# Designing a minibinder against YhbY

The target is YhbY from Mycoplasmatota, an RNA-binding protein involved in ribosome assembly.

Target sequence: MRPVEKGLPMNTLTGKQKSHLRSLAMKKKPLFRIGKEGITPTLLAAIDDYITKNELLKIAFLDASGIVIEELAEALAKLDIAVVQTIGKNFVVYRRNPKLEHGIELPR

Starting minibinder, 68 residues: SNGEEEEAAEIARLLAELREKIARLAEYDPDEADNIADLVAKFPNDKDQLRNFLDVIEDMLEDAEAAQ

Predicted structure:
């Protein structure tokens, strides 16, 4: 089955694939930390730019309310970025980029 | 005021440290060093984000040096 060039990857990842991505992210420090200032256009652009080149990153909330966490989840969904894991105040997020020569290989 | 001068001095110090560590990281992982440099350029006056980038790059350097 051939994957679509532009898909909705959030609901297409298997549990095995999510587990693989979580294992890759386990040792990484959060690249972005989100405080009470919330979700800014600069932050979203930076997330979009980084995930395009690297497919996987970790984001932490410092003193964020549940409202700010929900705002990020909604913004990520609009960018087709899948949330692979939430552990405490950390999001592990993923978006496949089929144009990368050496992107992350997911298990079947 | 004193608060503005202290914040500007802290930001200048953070940027100087980041430039040094980015140069060091580039010896091990030039692609990741470029990624961090691009992020620093997006947040040149965000003290909290710059502190976080410093923590991140120090961890990257620790990992790179441990692999030696």
């Amino acid at each position: 089955m051939r994957p679509v060039e532009k898909g909705l990857p959030m609901n297409t990842l298997t549990g095995k694939q999510k587990s693989h991505l979580r294992s890759l992210a386990m040792k990484k420090k959060p690249l972005f930390r989100i405080g009470k200032e919330g979700i800014t256009p600069t932050l979203l652009a930076a997330i979009d730019d980084y995930i395009t080149k690297n497919e996987l990153l970790k984001i932490a909330f410092l003193d964020a309310s549940g409202i700010v966490i929900e705002e990020l989840a909604e913004a990520l969904a609009k960018l087709d970025i899948a949330v692979v894991q939430t552990i405490g105040k950390n999001f592990v997020v993923y978006r496949r980029n089929p144009k990368l020569e050496h992107g992350i290989e997911l298990p079947r | 005021s004193n608060g503005e001068e202290e914040e500007a001095a802290e930001i200048a110090r953070l940027l100087a440290e980041l430039r040094e560590k980015i140069a060091r990281l580039a010896e091990y992982d030039p692609d990741e060093a470029d990624n961090i440099a691009d992020l620093v350029a997006k947040f040149p006056n965000d003290k909290d984000q710059l502190r976080n980038f410093l923590d991140v790059i120090e961890d990257m350097l620790e990992d790179a040096e441990a692999a030696q």

The site on YhbY spans a short strand (F32 and R33), nearby loops including K29, L31 and E37, and a helix presenting T42, L43, A45, A46, D49, Y50, K53 and N54. The binder meets it with its second and third helices and the loop between them.

All structures and binding effects here are computed predictions, not experimental measurements. Each round makes substitutions in the parent sequence, meaning the best design so far, and is judged against it.

Round 1. E32V+F43M+F53K greatly reduces predicted binding. In the parent, binder E32 hydrogen-bonds to target Y50, while the rings of F43 and F53 both rest against target F32. The variant has no reliable placement on the target, so its contacts are unknown. Putting a charged lysine in a nonpolar contact is a plausible cost, though the three changes cannot be separated.

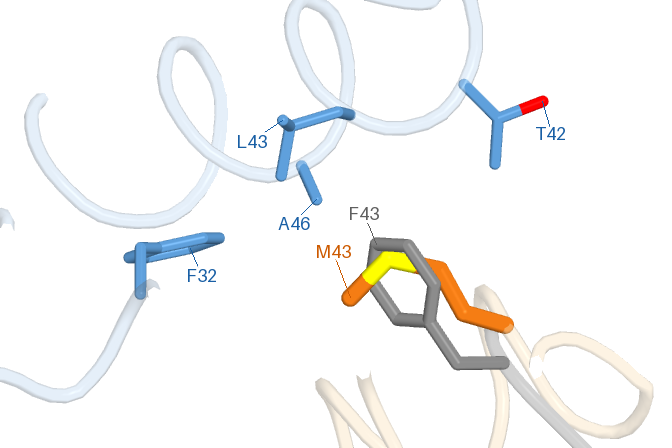
Binder F43M near target F32, T42, L43 and A46, with the old side chain gray, the new one orange and target residues blue. Only one of the repeated predictions is pictured each time, with dashes for its possible hydrogen bonds; the text counts only contacts that most of the models share.

Round 2. With N35Q+F43Y+V56L, predicted binding is sharply reduced. These look like mild changes, yet no dependable complex emerges. Binder N35 normally hydrogen-bonds to target N54, V56 touches target L31, and F43 lies against target F32, T42 and A46. A longer amide, different branching or an added hydroxyl could each upset that fit.

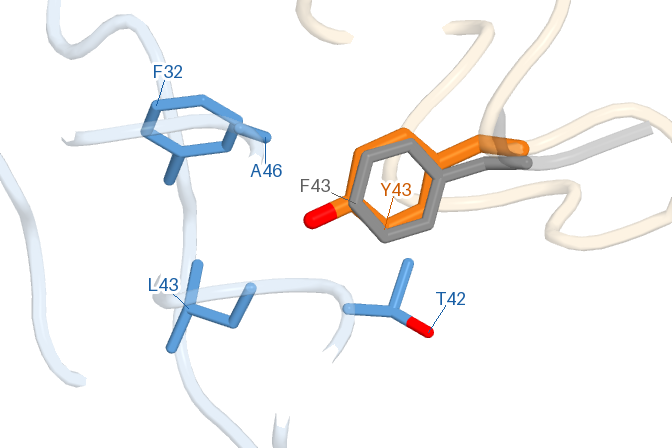
Binder F43Y beside target F32, T42, L43 and A46.

Round 3. Predicted binding is far lower for E32L+F43Y+N52P, which cannot be placed with confidence. The parent's N52 hydrogen-bonds to target R33 and to the backbone of P30 and L31. Proline cannot supply those bonds and may distort the third helix, while leucine at binder position 32 cannot hydrogen-bond to target Y50.

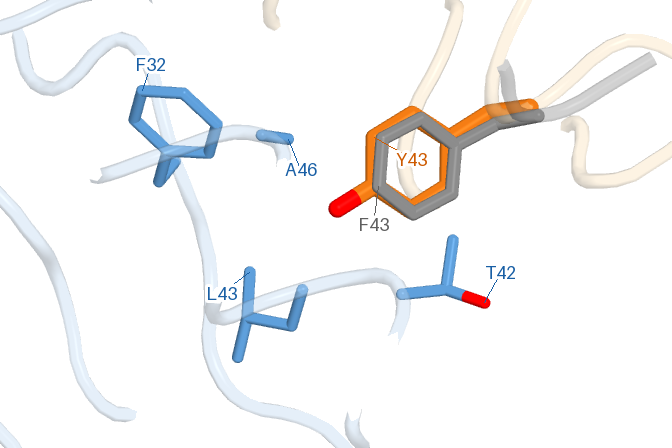
Target F32, T42, L43 and A46 around binder F43Y.

Round 4. L39K+F43I+Q49K brings a large reduction in predicted binding. Binder L39 ordinarily sits against target L31 and F32, and Q49 hydrogen-bonds to the backbone of target R33. The variant's position is unresolved, but a lysine at 39 would probably give up water beside those greasy side chains without finding a countercharge.

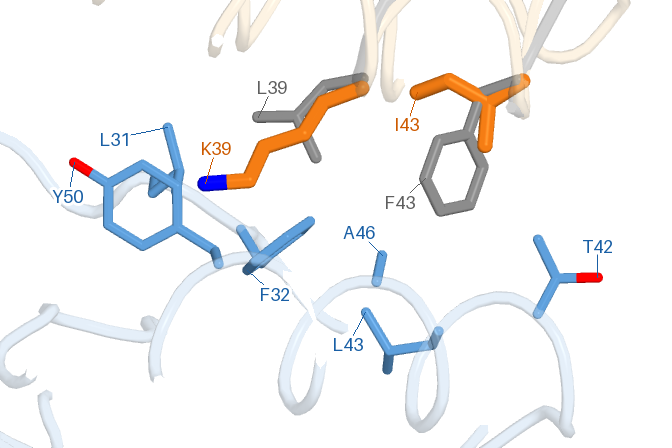
Binder L39K+F43I laid onto the parent's pose, near target L31, F32, A46 and Y50.

Round 5. For I36S+F43Y+N52L, predicted binding is strongly reduced, and no trustworthy arrangement is found. Binder I36 only grazes target L31, so serine has little direct contact to lose, though it may weaken the helix. Leucine removes the hydrogen-bonding amide at 52, but with F43 also changed, its own effect is hidden.

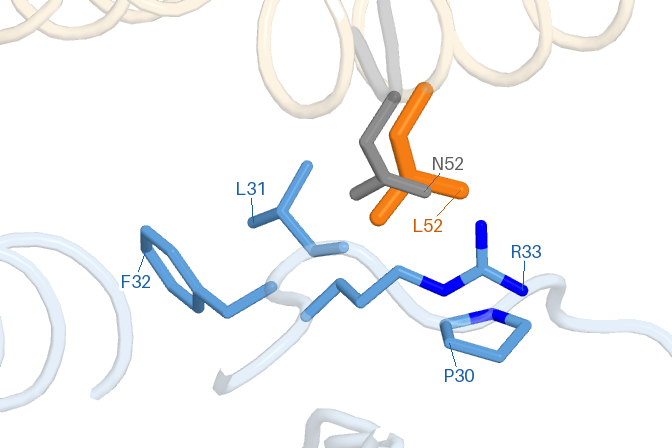
Binder N52L beside target P30, L31, F32 and R33.

Round 6. L39Q+N52D+F53I leaves predicted binding much reduced. Binder L39 and F53 both contact target F32 in the parent; here one turns polar and the other loses its ring. Aspartate at 52 might attract target R33, but its side chain cannot donate hydrogen bonds to backbone carbonyls. There is no credible complex against which to check these ideas.

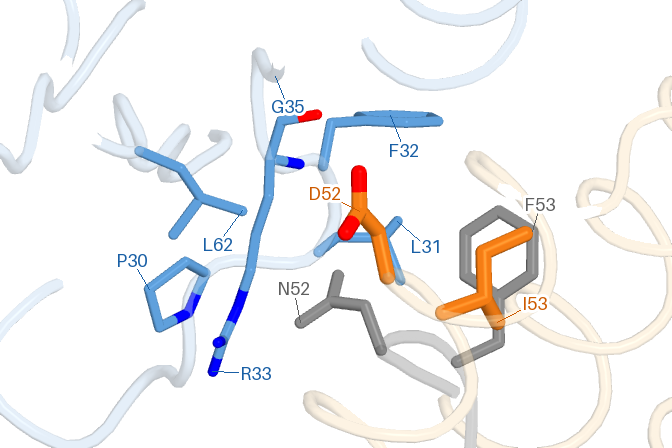
Binder N52D+F53I with target P30, L31, F32 and R33.

Round 7. A16E+D31E+F53D reduces predicted binding steeply, leaving no well-defined complex. Binder A16 and D31 have no lasting contact with the target, so suspicion falls on F53D, which swaps the ring beside target F32 for a small charged group. Indirect effects of the other substitutions remain possible.

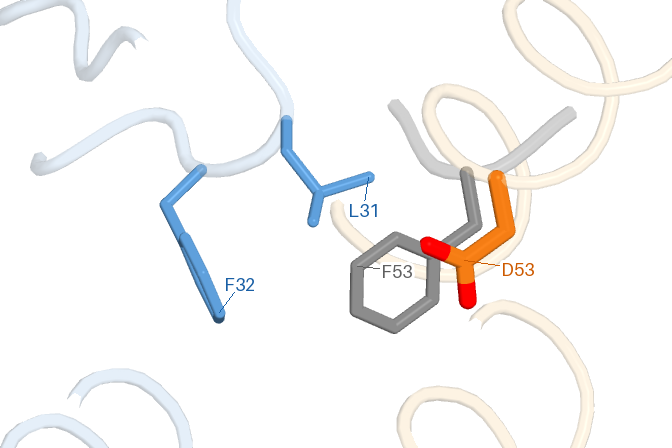
Binder F53D next to target L31 and F32.

Round 8. With E32M+N52L+A67E, predicted binding is improved. Binder L52 trades the asparagine's hydrogen bonds for packing across target L31, F32 and R33. Binder M32 gives up the bond to target Y50 and only brushes Y50 and N54, while binder E67 makes no steady contact. Elsewhere, binder L39 reaches target A46, F43 moves from target F32 to L43, and Q49 bonds to the backbone of target L31. The added nonpolar contact may outweigh the polar losses, which include links to target K53 and N54. This variant becomes the parent sequence.

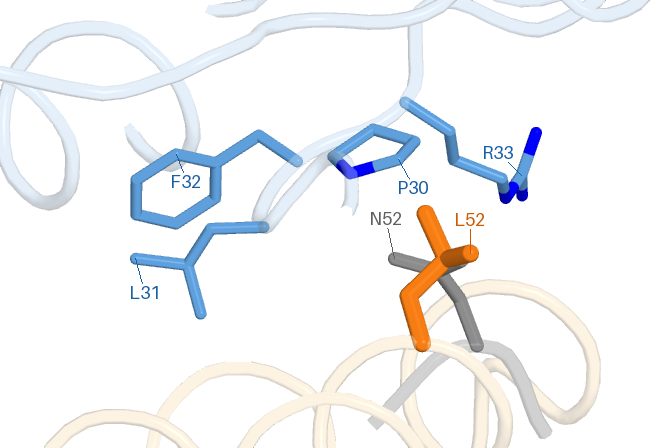
Target P30, L31, F32 and R33 around binder N52L.

Round 9. Predicted binding is greatly reduced by F43L+L52I+V56I, and the binder's placement becomes uncertain. All three positions stay hydrophobic, which suggests that shape matters. Leucine may not cover target T42, L43 and A46 as the ring does, and the isoleucines branch close to the backbone, which may suit the third helix less well.

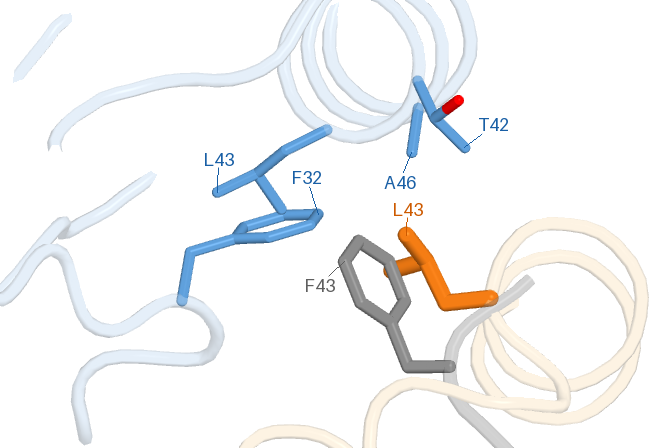
Binder F43L near target F32, T42, L43 and A46.

Round 10. I36L+L52N+F53W improves predicted binding. The binder shifts on the target, bringing its L36 and M32 against target L31. Binder W53 meets target A46, whereas the phenylalanine lay on L31 and F32, and the restored N52 rests on target R33 and hydrogen-bonds to its backbone. Binder D38 regains its salt bridge with target K53, though it also nears the like charge of target D49. The redistributed packing may explain the gain, but no substitution is isolated. All three carry forward into the parent sequence.

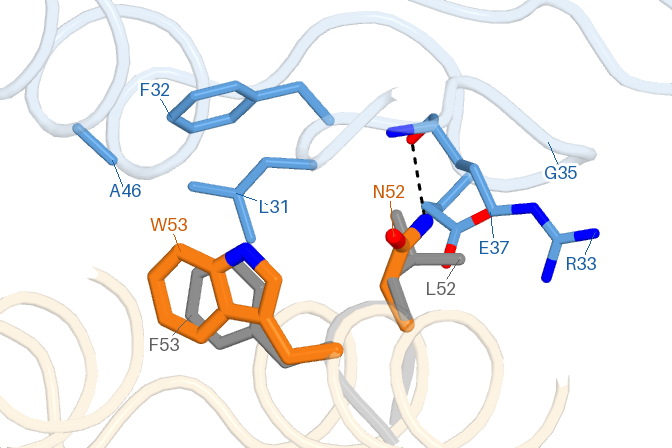
Binder L52N+F53W near target L31, F32, R33 and A46, with the old binder laid onto the new pose.

Round 11. F43M+D59S+D63A sharply reduces predicted binding. In the parent, binder D59 and D63 form salt bridges with target R33 and K29, respectively, and neither serine nor alanine can replace that charge. Methionine also removes the ring covering target T42, A45 and A46. Either loss could explain why no reliable complex results.

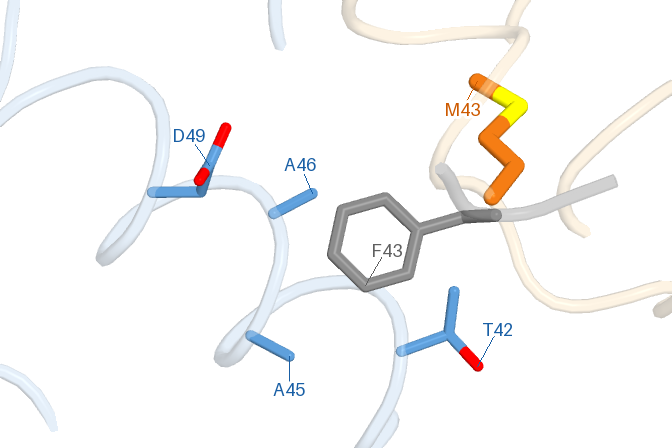
Binder F43M laid onto the parent's pose, beside target T42, A45, A46 and D49.

Round 12. After F43T+D59Q+E67Q, predicted binding is far lower, with no convincing placement. Threonine is probably too small to span the helical surface beneath binder F43, and glutamine at 59 cannot form a salt bridge with target R33. Binder E67 has no steady contact to lose.

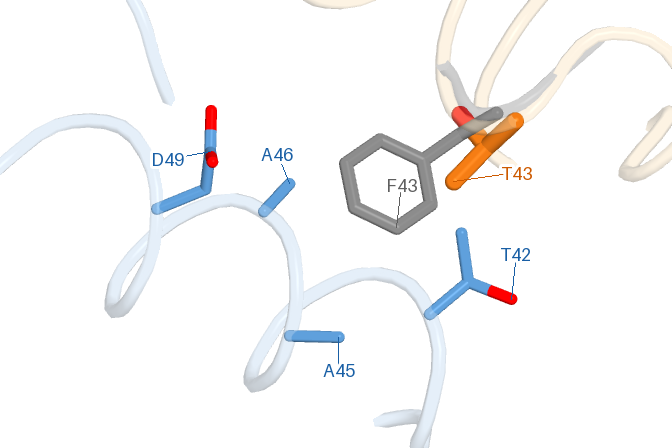
Binder F43T laid onto the parent's pose, with target T42, A45, A46 and D49.

Round 13. L36E+L39F+F43Y causes a large reduction in predicted binding. Binder L39 is nestled among target L31, F32, A46 and Y50, where a rigid ring may not fit. Glutamate at 36 would put a charge against target L31, and tyrosine adds a hydroxyl at 43. These readings rest on the parent, since the variant cannot be positioned reliably.

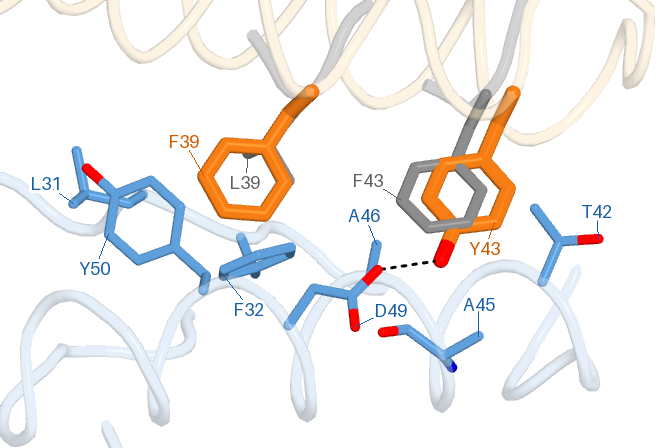
Binder L39F+F43Y among target L31, F32, T42, A46 and Y50.

Round 14. Predicted binding is strongly reduced with N35Q+Q49R+D59N. In a shifted pose, binder Q35 hydrogen-bonds to target N54, and R49 forms a salt bridge with target E37 and bonds to the backbone of target R33. However, position 59 loses its salt bridge to that arginine, and binder M32 and L36 leave target L31. The new polar contacts apparently do not repay those losses.

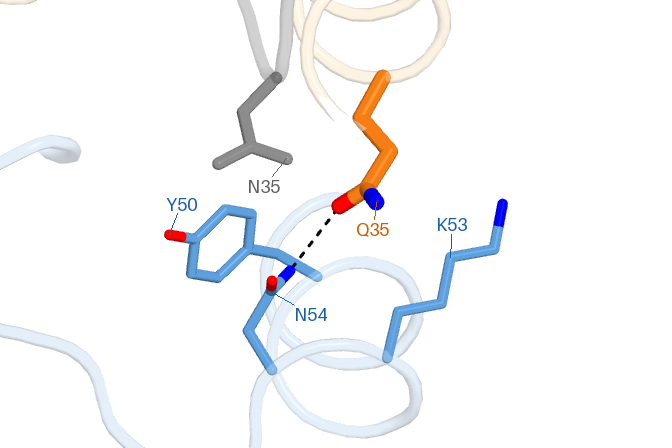
Binder N35Q beside target Y50, K53 and N54.

Round 15. L39M+F43Q+N52L greatly reduces predicted binding and yields no dependable complex. Leucine at 52 is part of the improvement in round 8, albeit in another background, so the other changes are likelier culprits. Glutamine offers the target helix a polar amide in place of a ring, and flexible methionine may fill the space around binder position 39 less snugly.

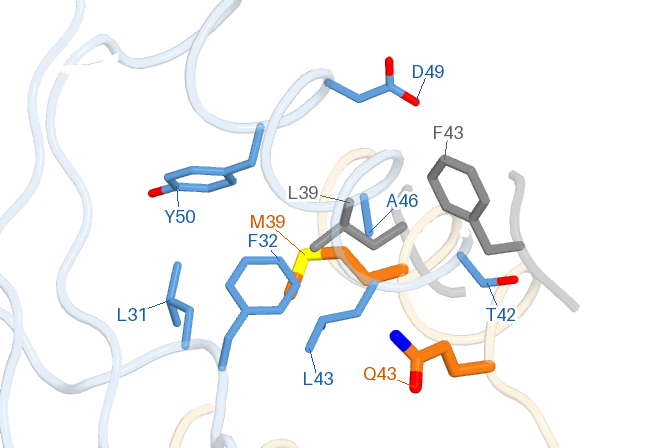
Binder L39M+F43Q with target L31, F32, T42, A46 and Y50.

Round 16. For D46Q+D48M+W53M, predicted binding is much reduced. Binder D46 hydrogen-bonds to target T42, whereas Q46 only skims target E37, and position 48 stays peripheral. Binder M53 lies on target L31 and F32 instead of A46. As the pose shifts, binder M32 and L36 lose target L31, and N35 loses target Y50. The tryptophan, the loop's hydrogen bond or both may help hold the parent's orientation.

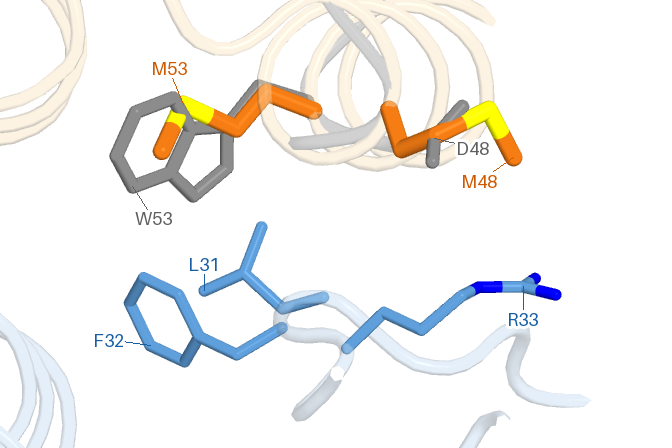
Binder D48M+W53M near target L31, F32 and R33, with the old binder laid onto the new pose.

Round 17. L39Y+Q49P+E67M reduces predicted binding by a wide margin, and the variant's position is unclear. Tyrosine brings bulk and a hydroxyl into the largely nonpolar surroundings of binder L39. Proline replaces a glutamine that touches target T42 and may disturb the third helix.

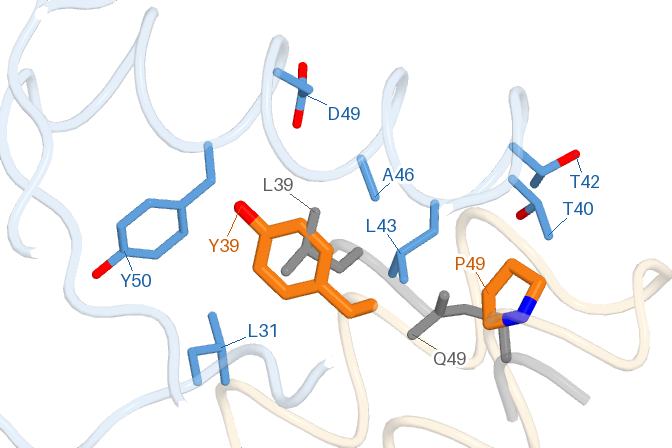
Binder L39Y+Q49P near target L31, T42, A46 and Y50.

Round 18. With M32E+L36F+K42Y, predicted binding is sharply reduced. Binder Y42 spreads over target T42, A45, A46 and D49 but sacrifices the lysine's salt bridge to D49. Binder F36 keeps contact with target L31, while E32 loses it. The pose shifts and binder L39 comes away from target A46 and Y50, so the tyrosine's broader contact may come at the expense of central packing.

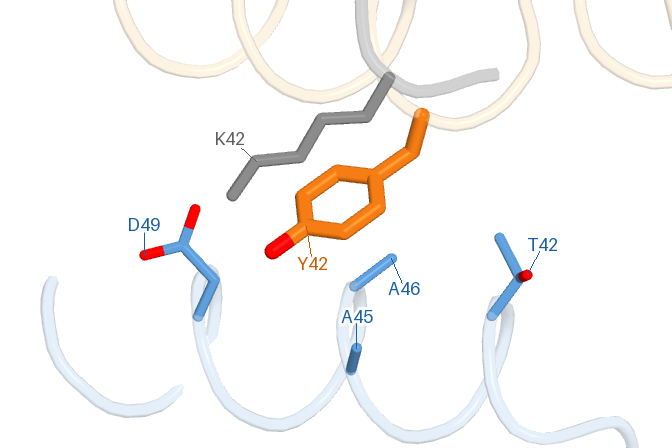
Binder K42Y beside target T42, A45, A46 and D49, with the old binder laid onto the new pose.

The best design overall comes from round 10, with predicted binding greatly improved over the start. It carries E32M+I36L+F53W+A67E, position 52 having returned to asparagine.

Final sequence: SNGEEEEAAEIARLLAELREKIARLAEYDPDMADNLADLVAKFPNDKDQLRNWLDVIEDMLEDAEAEQ

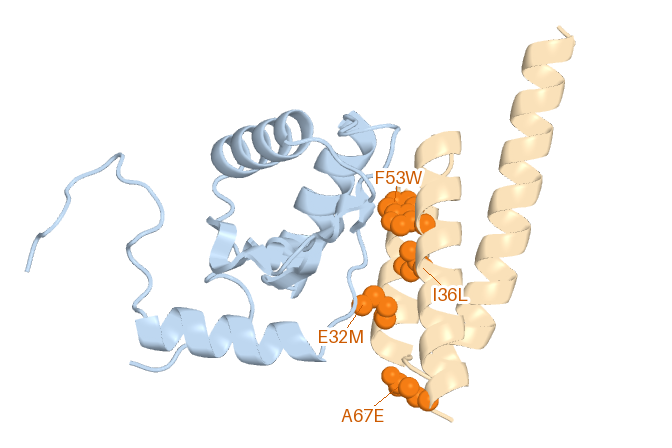
The whole final complex, with the target pale blue, the binder pale orange and side chains that differ from the start as orange spheres.

What does YhbY want from a binder? The predictions favor a closely fitted hydrophobic center: binder L39 among target L31, F32, A46 and Y50, and binder F43 over target T42, A45 and A46. Every variant that changes either one loses a reliable pose, although always alongside other substitutions. Next to these, the favored design has a large aromatic, W53, on target A46, and nonpolar M32, L36 and V56 around target L31.

Around that center, the predictions favor complementary charges: binder D38 with target K53, K42 with target D49, D59 with target R33, and D63 with target K29. Binder D46 adds a hydrogen bond to target T42, and N52 to the backbone of target R33, though leucine at 52 also appears in an improved design.

The predictions argue against charged or polar replacements in the hydrophobic center, prolines in the third helix, and even conservative swaps at binder positions 39 and 43. They also disfavor gaining new contacts at the edge if the binder gives up packing on target L31 or A46 to make them.